# Reshaping a nanobody against L-rhamnose mutarotase

The surface this nanobody covers on L-rhamnose mutarotase, from Pseudomonadota, combines hydrophobic strand residues, helices rich in charged side chains, and a proline-studded loop. All structures and binding changes here are a computational model's predictions, not observations.

Target: MTRRFCFALDLHDDADLIARYKAWHAPGQVPGPIIRSIREADIQSMEIWQAHDRMFMIMEVGDAFAPDAKAAADAASEDVQAWERLMWEFQKPLPKARPGEKWVAMTRIFTLEEQP

Starting nanobody: EVQLVESGGGVVQPGGSLRLSCAASGFTISDDFMYWYRQAAGIERELIASINLTGYTYYVDSVKGRFTISRDNSENTMYLQMNSLRAEDTGLYYCAKPKGLGPFLWDIDELISYWGQGTLVTVSS

Folding the sequences together gives this model.
């Protein structure tokens, strides 16, 4: 069984920063330890979509995904800490993000399957 | 070893100002989120302000416009400038940081944080 999560986040509205952010996410450019940390958390798929300075992430996780365990593992990983510091150079918090919040969880407000 | 040491607390009249300092050691203050919390007698600590590693700030409504968080990276020190102080601002003020950075915040209360020992602010009315 998988669970789906959707998130929003902005980028600084600077063409060079946006281009560099996208380059870091090109195939093979994300550091191996980051990819491994995602897979070890039982995140089974993850995509980031972008329009101008706005981003959307969708991910699906398996039954073993534990948010607290992922957070603890990230805090203990020098590679994750370095990656997160780098990512913050490009990313801009949403206006209503909570303190410490980066990717803001979204609420589904419509699904066709629930329509008559 | 991560250490946070607050200073600058004291007794002040309503409408007065204080500047609190949080001297950090064992890490670089500009590499992390930094937080100010306060605790009034008999009440749980409340987050009042934060600054992220790129300078973005957050304030709770009760202090917005009166308090300003900042940092001096050369001194590895965070500040809280408190203006227009009120009796309800009386309390023990803590600086704090999370254990580490992560892409998601599932529950802010479950974050592992380092805390200072606190500095007392008394606004006498």
């Amino acid at each position: 069984m998988t669970r789906r999560f959707c998130f929003a986040l902005d980028l600084h509205d600077d063409a060079d920063l946006i281009a560099r952010y996208k380059a870091w996410h090109a195939p093979g450019q994300v550091p191996g330890p980051i990819i491994r940390s995602i897979r070890e958390a039982d995140i089974q798929s993850m995509e980031i979509w972008q329009a101008h300075d706005r981003m959307f992430m969708i991910m699906e996780v398996g039954d073993a995904f534990a948010p607290d365990a992922k957070a603890a593992a990230d805090a203990a990983s020098e590679d994750v800490q370095a990656w997160e510091r780098l990512m913050w150079e490009f990313q801009k918090p949403l206006p209503k993000a909570r303190p410490g919040e980066k990717w803001v969880a979204m609420t589904r407000i419509f699904t066709l399957e629930e329509q008559p | 070893e991560v250490q946070l040491v607050e200073s600058g607390g004291g007794v002040v009249q309503p409408g007065g100002s204080l500047r609190l300092s949080c001297a950090a050691s064992g890490f670089t203050i500009s590499d992390d989120f930094m937080y100010w919390y306060r605790q009034a007698a008999g009440i749980e600590r409340e987050l009042i302000a934060s600054i992220n590693l790129t300078g973005y700030t957050y304030y709770v409504d009760s202090v917005k416009g009166r308090f300003t968080i900042s940092r001096d990276n050369s001194e590895n020190t965070m500040y809280l400038q408190m203006n227009s102080l009120r009796a309800e601002d009386t309390g023990l003020y803590y600086c704090a940081k999370p254990k580490g950075l992560g892409p998601f915040l599932w529950d802010i209360d479950e974050l592992i944080s380092y805390w200072g020992q606190g500095t007392l602010v008394t606004v006498s009315s």

Numbering runs sequentially along each chain, without an antibody scheme. Swapped residues belong to the binder, and the residues they touch belong to the target. Each candidate is built from and compared with the current lead, initially the starting nanobody.

## F33V and W106P

What if valine replaces F33, which touches target W88 and G100 from CDR1, and proline replaces W106, which meets F5, F7, M59, F65 and P67 from CDR3?

The candidate is far less likely to bind, by the model, and has no reliable pose. Losing tryptophan's broad hydrophobic face is a plausible cause, though F33V may contribute.

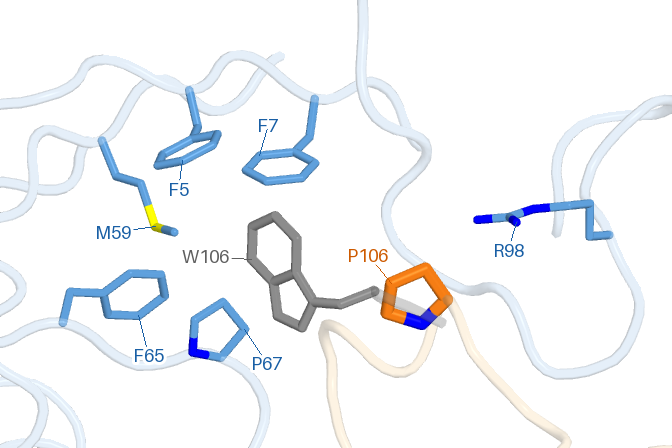
W106P overlaid on the earlier pose near target F5, F7, M59 and F65, with the old side chain gray, the new one orange and target residues blue. In every panel, a dashed line is a polar contact in that particular model; only those that persist from model to model count as bonds in the text.

## Y58V and F104P

In CDR2, Y58 rests on target P99, while CDR3's F104 contacts F7, M57, M59 and W103. How do valine and proline fare there?

They are computed to be strongly unfavorable, leaving the binder's placement uncertain. Both remove aromatic rings, and proline may also distort CDR3.

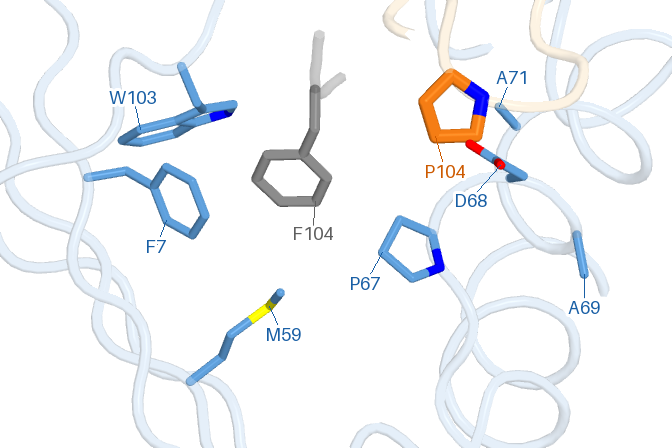
F104P overlaid on the earlier pose near target F7, M59 and W103.

## N52Y and T54M

Can CDR2 take larger side chains at N52, which grazes target W88 and P93, and T54, which leans on W88?

Binding becomes far less likely, by the model, and no dependable complex emerges. The extra bulk may crowd target W88.

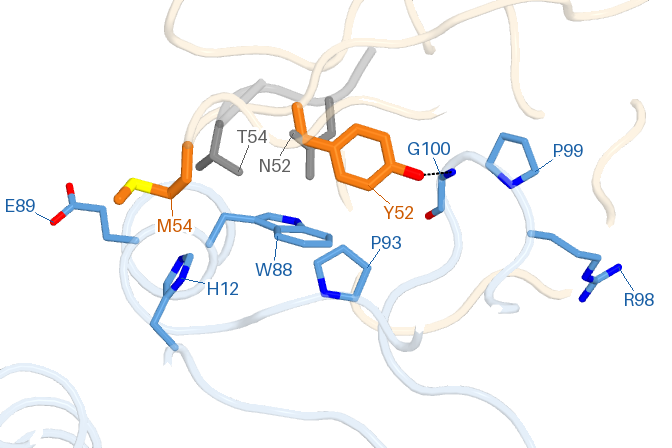
N52Y and T54M near target W88, E89 and P93.

## F33L, Y35Q, L101H and W106N

Binder F33 touches target W88 and G100, and Y35 touches P99. L101 lies against E84 and R85, its backbone hydrogen-bonded to Q81, while W106 covers the patch around F7. What follows from swapping all four?

The set is computed to be highly unfavorable, with no trustworthy pose. Polar replacements probably cover these surfaces poorly, but no single swap can be blamed.

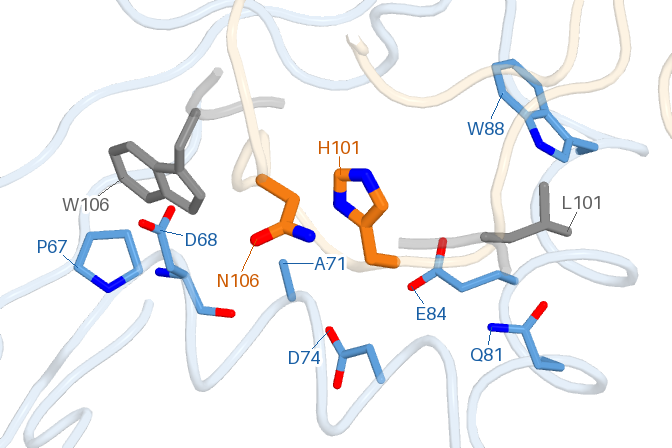
L101H and W106N near target P67, Q81 and E84.

## D107N and S113K

Neither D107 nor S113 in CDR3 steadily touches the target. Does neutralizing one and making the other positive matter?

This candidate is more likely to bind, by the model, and becomes the current lead. N107 brushes target D68, K113 has no lasting partner, and binder K99 leaves target A75. These contacts explain little, although reduced negative charge may suit the acidic surface nearby.

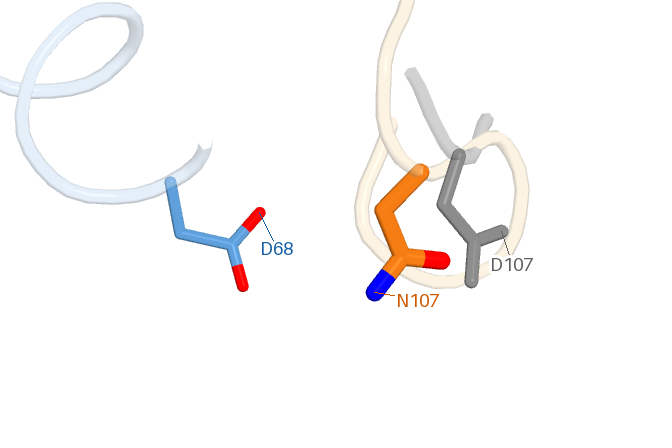
D107N beside target D68.

## T54L and P103D

Binder T54 touches target W88, and CDR3's P103 meets E84 while sharing a backbone hydrogen bond with target W103. What do leucine and aspartate do here?

They make binding much less likely, by the model, which cannot place the binder confidently. Aspartate may be repelled by target E84 and D74, and leucine may crowd W88.

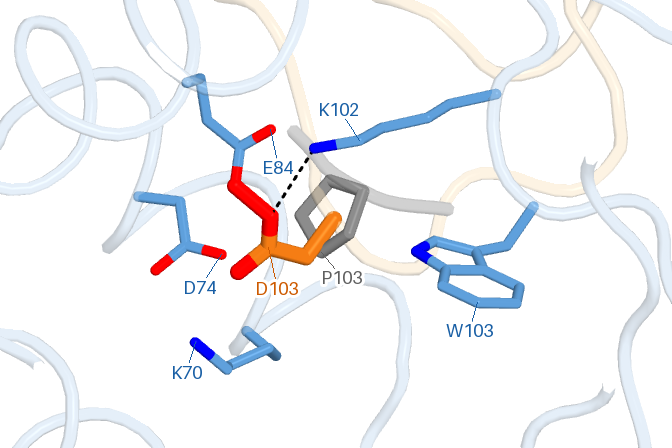
P103D near target D74, E84 and W103.

## F33M, Y58S, G102S and P103A

Binder F33 contacts target W88 and G100, Y58 contacts P99, G102 skims D74, E84 and K102, and P103 engages E84 and W103. How does changing them together turn out?

The combination is computed to be favorable and is carried forward. M33 and S58 keep their predecessors' partners, while A103 makes only light contact. S102 settles against target A71 and hydrogen-bonds to D74. Elsewhere, binder S50 reaches target P99, Y35 trades its P99 contact and G100 hydrogen bond for packing against G100, and D31's backbone bonds to R85. The hydroxyl at 102 may help, but its effect is not isolated.

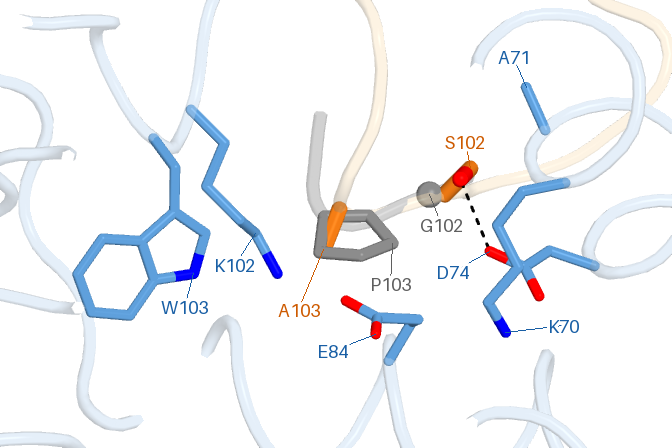
P103A and G102S near target A71, D74 and E84.

## N52D and S58K

What happens when charges enter CDR2 at N52, now against target W88, and S58, against P99?

The result is computed to be very unfavorable. D52 stays on W88, while K58 touches A97 and P99 and hydrogen-bonds to the backbone of L94 and P95. Stripping water from these charges may cost more than the bonds repay, and binder E110 also approaches the like-charged target D68.

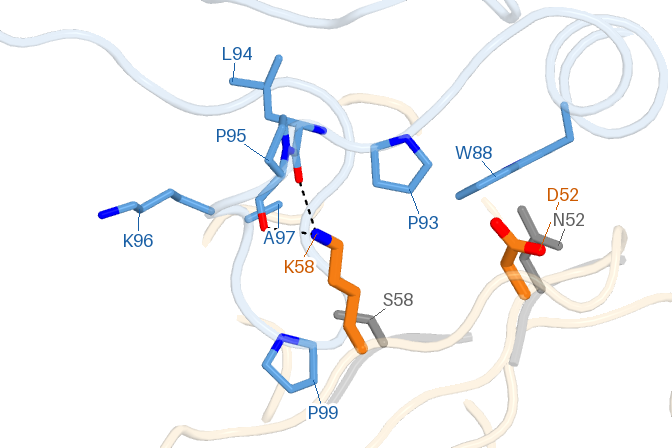
S58K and N52D near target W88, L94, P95 and P99.

## L53W and G100I

CDR2's L53 sits against target R85 and W88, and the binder's G100 in CDR3 grazes A75 and Q81. Is there room for tryptophan and isoleucine?

By the model, this pair is far less likely to bind, and its pose is unresolved. Tryptophan may be too large, or CDR3 may need glycine's flexibility.

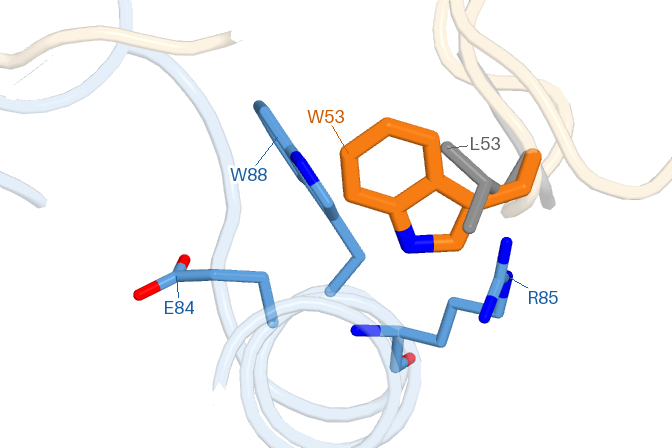
L53W overlaid on the earlier pose near target E84, R85 and W88.

## L101V and S102R

Binder L101 engages target Q81, E84 and R85, while S102 touches A71 and bonds to D74. What if the first shrinks and the second grows?

The swaps are computed to be strongly unfavorable. V101 loses R85, R102 only skims A71 and K102, and binder F104 leaves target M59 and K70. Valine may be too short, and arginine may displace the loop.

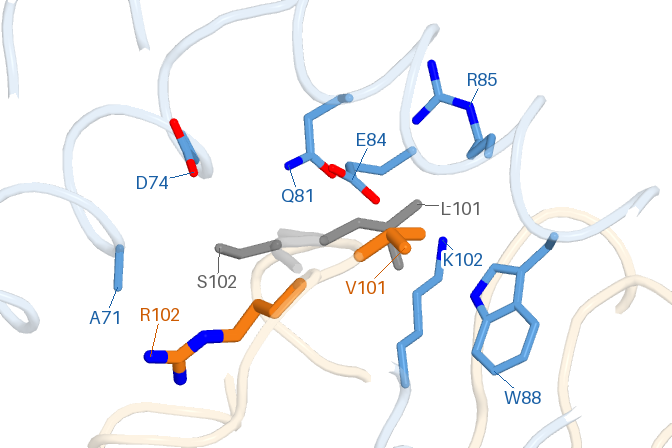
L101V and S102R near target A71, D74, E84 and R85.

## D31E and S102I

CDR1's D31 bonds through its backbone to target R85, and S102 bonds to D74. How do glutamate and isoleucine compare?

The candidate is about as likely to bind, by the model, so the current lead stays. Both bonds disappear, but I102 contacts target A71 and A75, and binder A103 gains a backbone bond with target W103. Gains and losses may cancel.

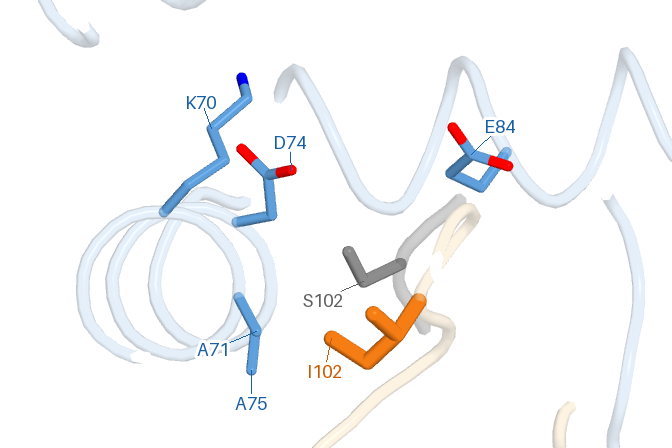
S102I near target A71, D74 and A75.

## D31T, S50T, L53F and T54I

Binder D31 bonds to target R85. In CDR2, S50 touches P99 and bonds to target G100's backbone, L53 meets R85 and W88, and T54 brushes W88 and E89. Do less polar or bulkier replacements suit them?

Binding is much less likely, by the model. T31 and F53 keep the same partners and I54 rests on E89, but T50 loses its hydrogen bond. Binder Y35, N52 and L101 also lose contacts, suggesting that added bulk disturbs the fit.

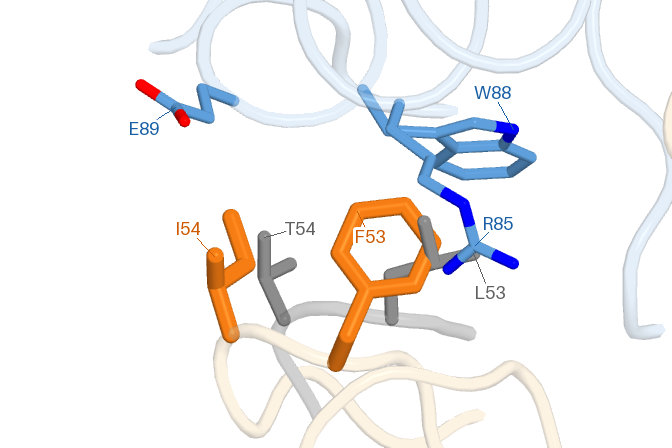
L53F and T54I near target R85, W88 and E89.

## L105N and D109N

In CDR3, L105 now only grazes target G100, and D109 has no steady partner. What does asparagine bring to each?

The pair is computed to be favorable and joins the current lead. N105 hydrogen-bonds to target G100's backbone, while N109 remains free. Binder F104 gains target F65, and W106 gains M59 and F65. The new bond may steady the loop, and removing a negative charge may also help.

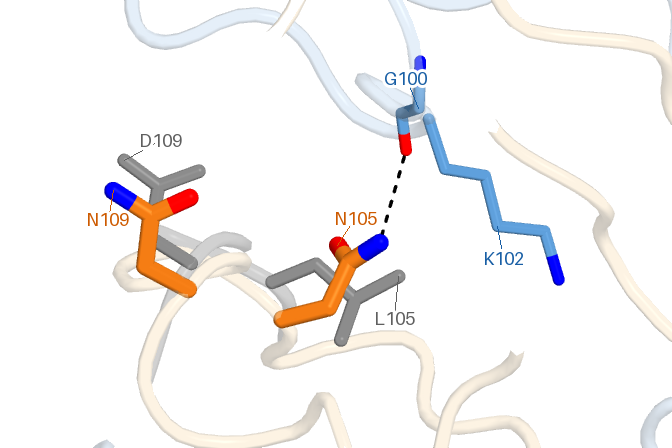
L105N and D109N with target G100 and K102.

## M33W, L101N, N105Y and W106L

Binder M33 touches target G100, N105 bonds to it, L101 lies along E84 and R85, and W106 covers the hydrophobic patch. Can the large side chains be redistributed?

This arrangement is less likely to bind, by the model. W33 adds W88 and Y105 bonds to D68, but N101 retains only the backbone bond to Q81, and L106 leaves the patch for E101. The lost packing probably outweighs the gains.

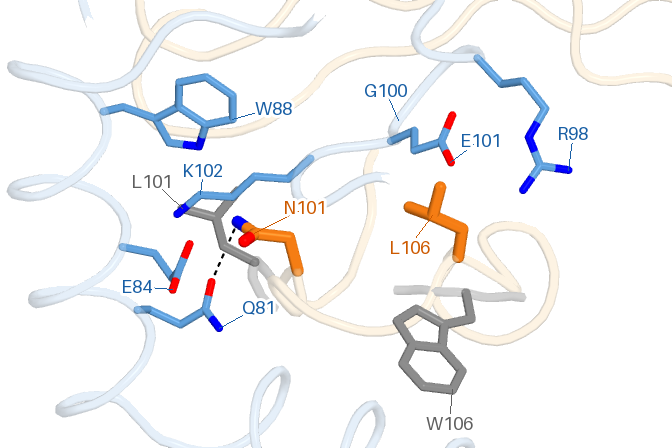
W106L and L101N near target Q81, E84 and E101.

## L101F and N105D

What about phenylalanine for L101, beside target E84 and R85, with aspartate for N105, which bonds to target G100?

Together they are computed to be unfavorable. F101 adds W88, while D105 touches G100 and E101 without the hydrogen bond, and binder F104 loses target I43 and F65. Aspartate lacks asparagine's side-chain hydrogen-bond donor, which may account for part of the decline.

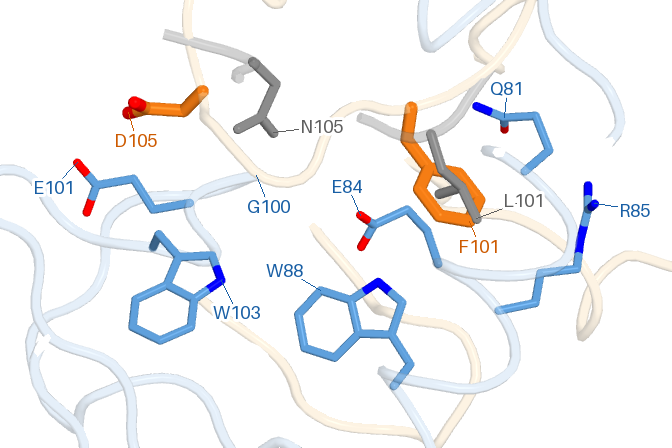
L101F and N105D near target R85, W88, G100 and E101.

## M33I and S58Y

With M33 against target G100 and S58 against P99, what comes of introducing isoleucine and restoring tyrosine?

The candidate is far less likely to bind, by the model. I33 shifts to W88, Y58 spans A97, R98 and P99, and binder I108 leaves target G100. The contacts do not clearly explain so large a drop.

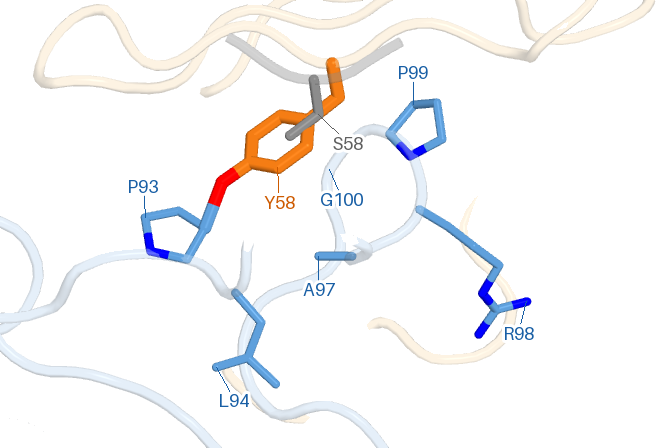
S58Y near target A97, R98 and P99.

## L53D, T54N, L101I and S102T

Binder L53 contacts target R85 and W88, T54 skims H12, W88 and E89, L101 meets E84 and R85, and S102 bonds to D74. How do these four swaps play out?

They are computed to be highly unfavorable. N54 bonds to W88's backbone and I101 adds W88, but D53 hardly reaches its partners and T102 loses D74. Since an earlier candidate tolerates losing the D74 bond, removing hydrophobic L53 is a plausible, unproven cause.

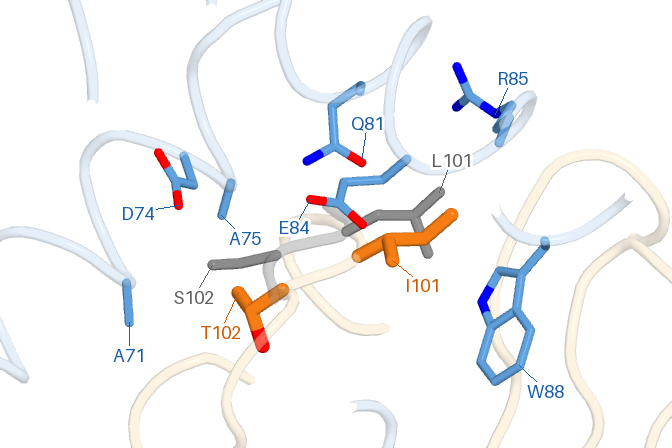
L101I and S102T near target A71, D74, R85 and W88.

## The resulting design

The best design is the L105N and D109N candidate, which also carries F33M, Y58S, G102S, P103A, D107N and S113K. It is far more likely to bind than the start, by the model, and its interface is confidently predicted.

Final sequence: EVQLVESGGGVVQPGGSLRLSCAASGFTISDDMMYWYRQAAGIERELIASINLTGYTSYVDSVKGRFTISRDNSENTMYLQMNSLRAEDTGLYYCAKPKGLSAFNWNINELIKYWGQGTLVTVSS

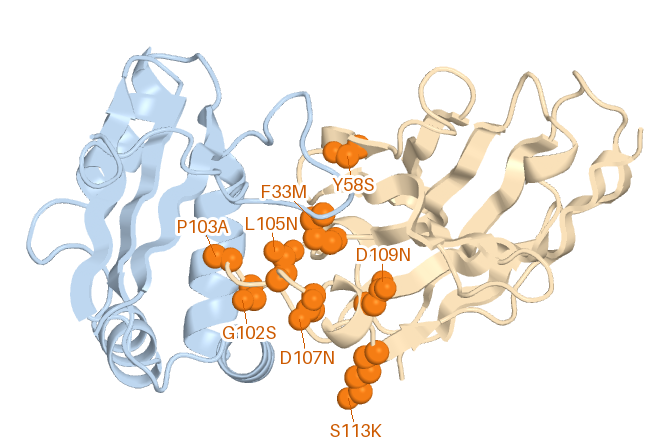
The whole final complex, with the target pale blue, the binder pale orange and side chains that differ from the start as orange spheres.

## What this target wants from a binder

Because swaps always come in groups, preferences at single positions are inferences. The predictions favor aromatic binder residues at 104 and 106, covering the patch around target M59 and F65, and leucines at 53 and 101, against the helix bearing E84, R85 and W88.

Around these anchors, they favor compact polar side chains: binder S50 and N105 bonding to target G100's backbone, S58 beside P99, and N52 against W88. Binder S102 suits target D74, though isoleucine appears tolerable there. Less negative charge at binder positions 107 and 109 also accompanies predicted gains.

The predictions disfavor candidates that replace the aromatic anchors, enlarge binder positions 52 to 54, or put aspartate at 52, 53, 103 or 105. New contacts alone are a poor guide, since several candidates gain them and are still computed to be unfavorable.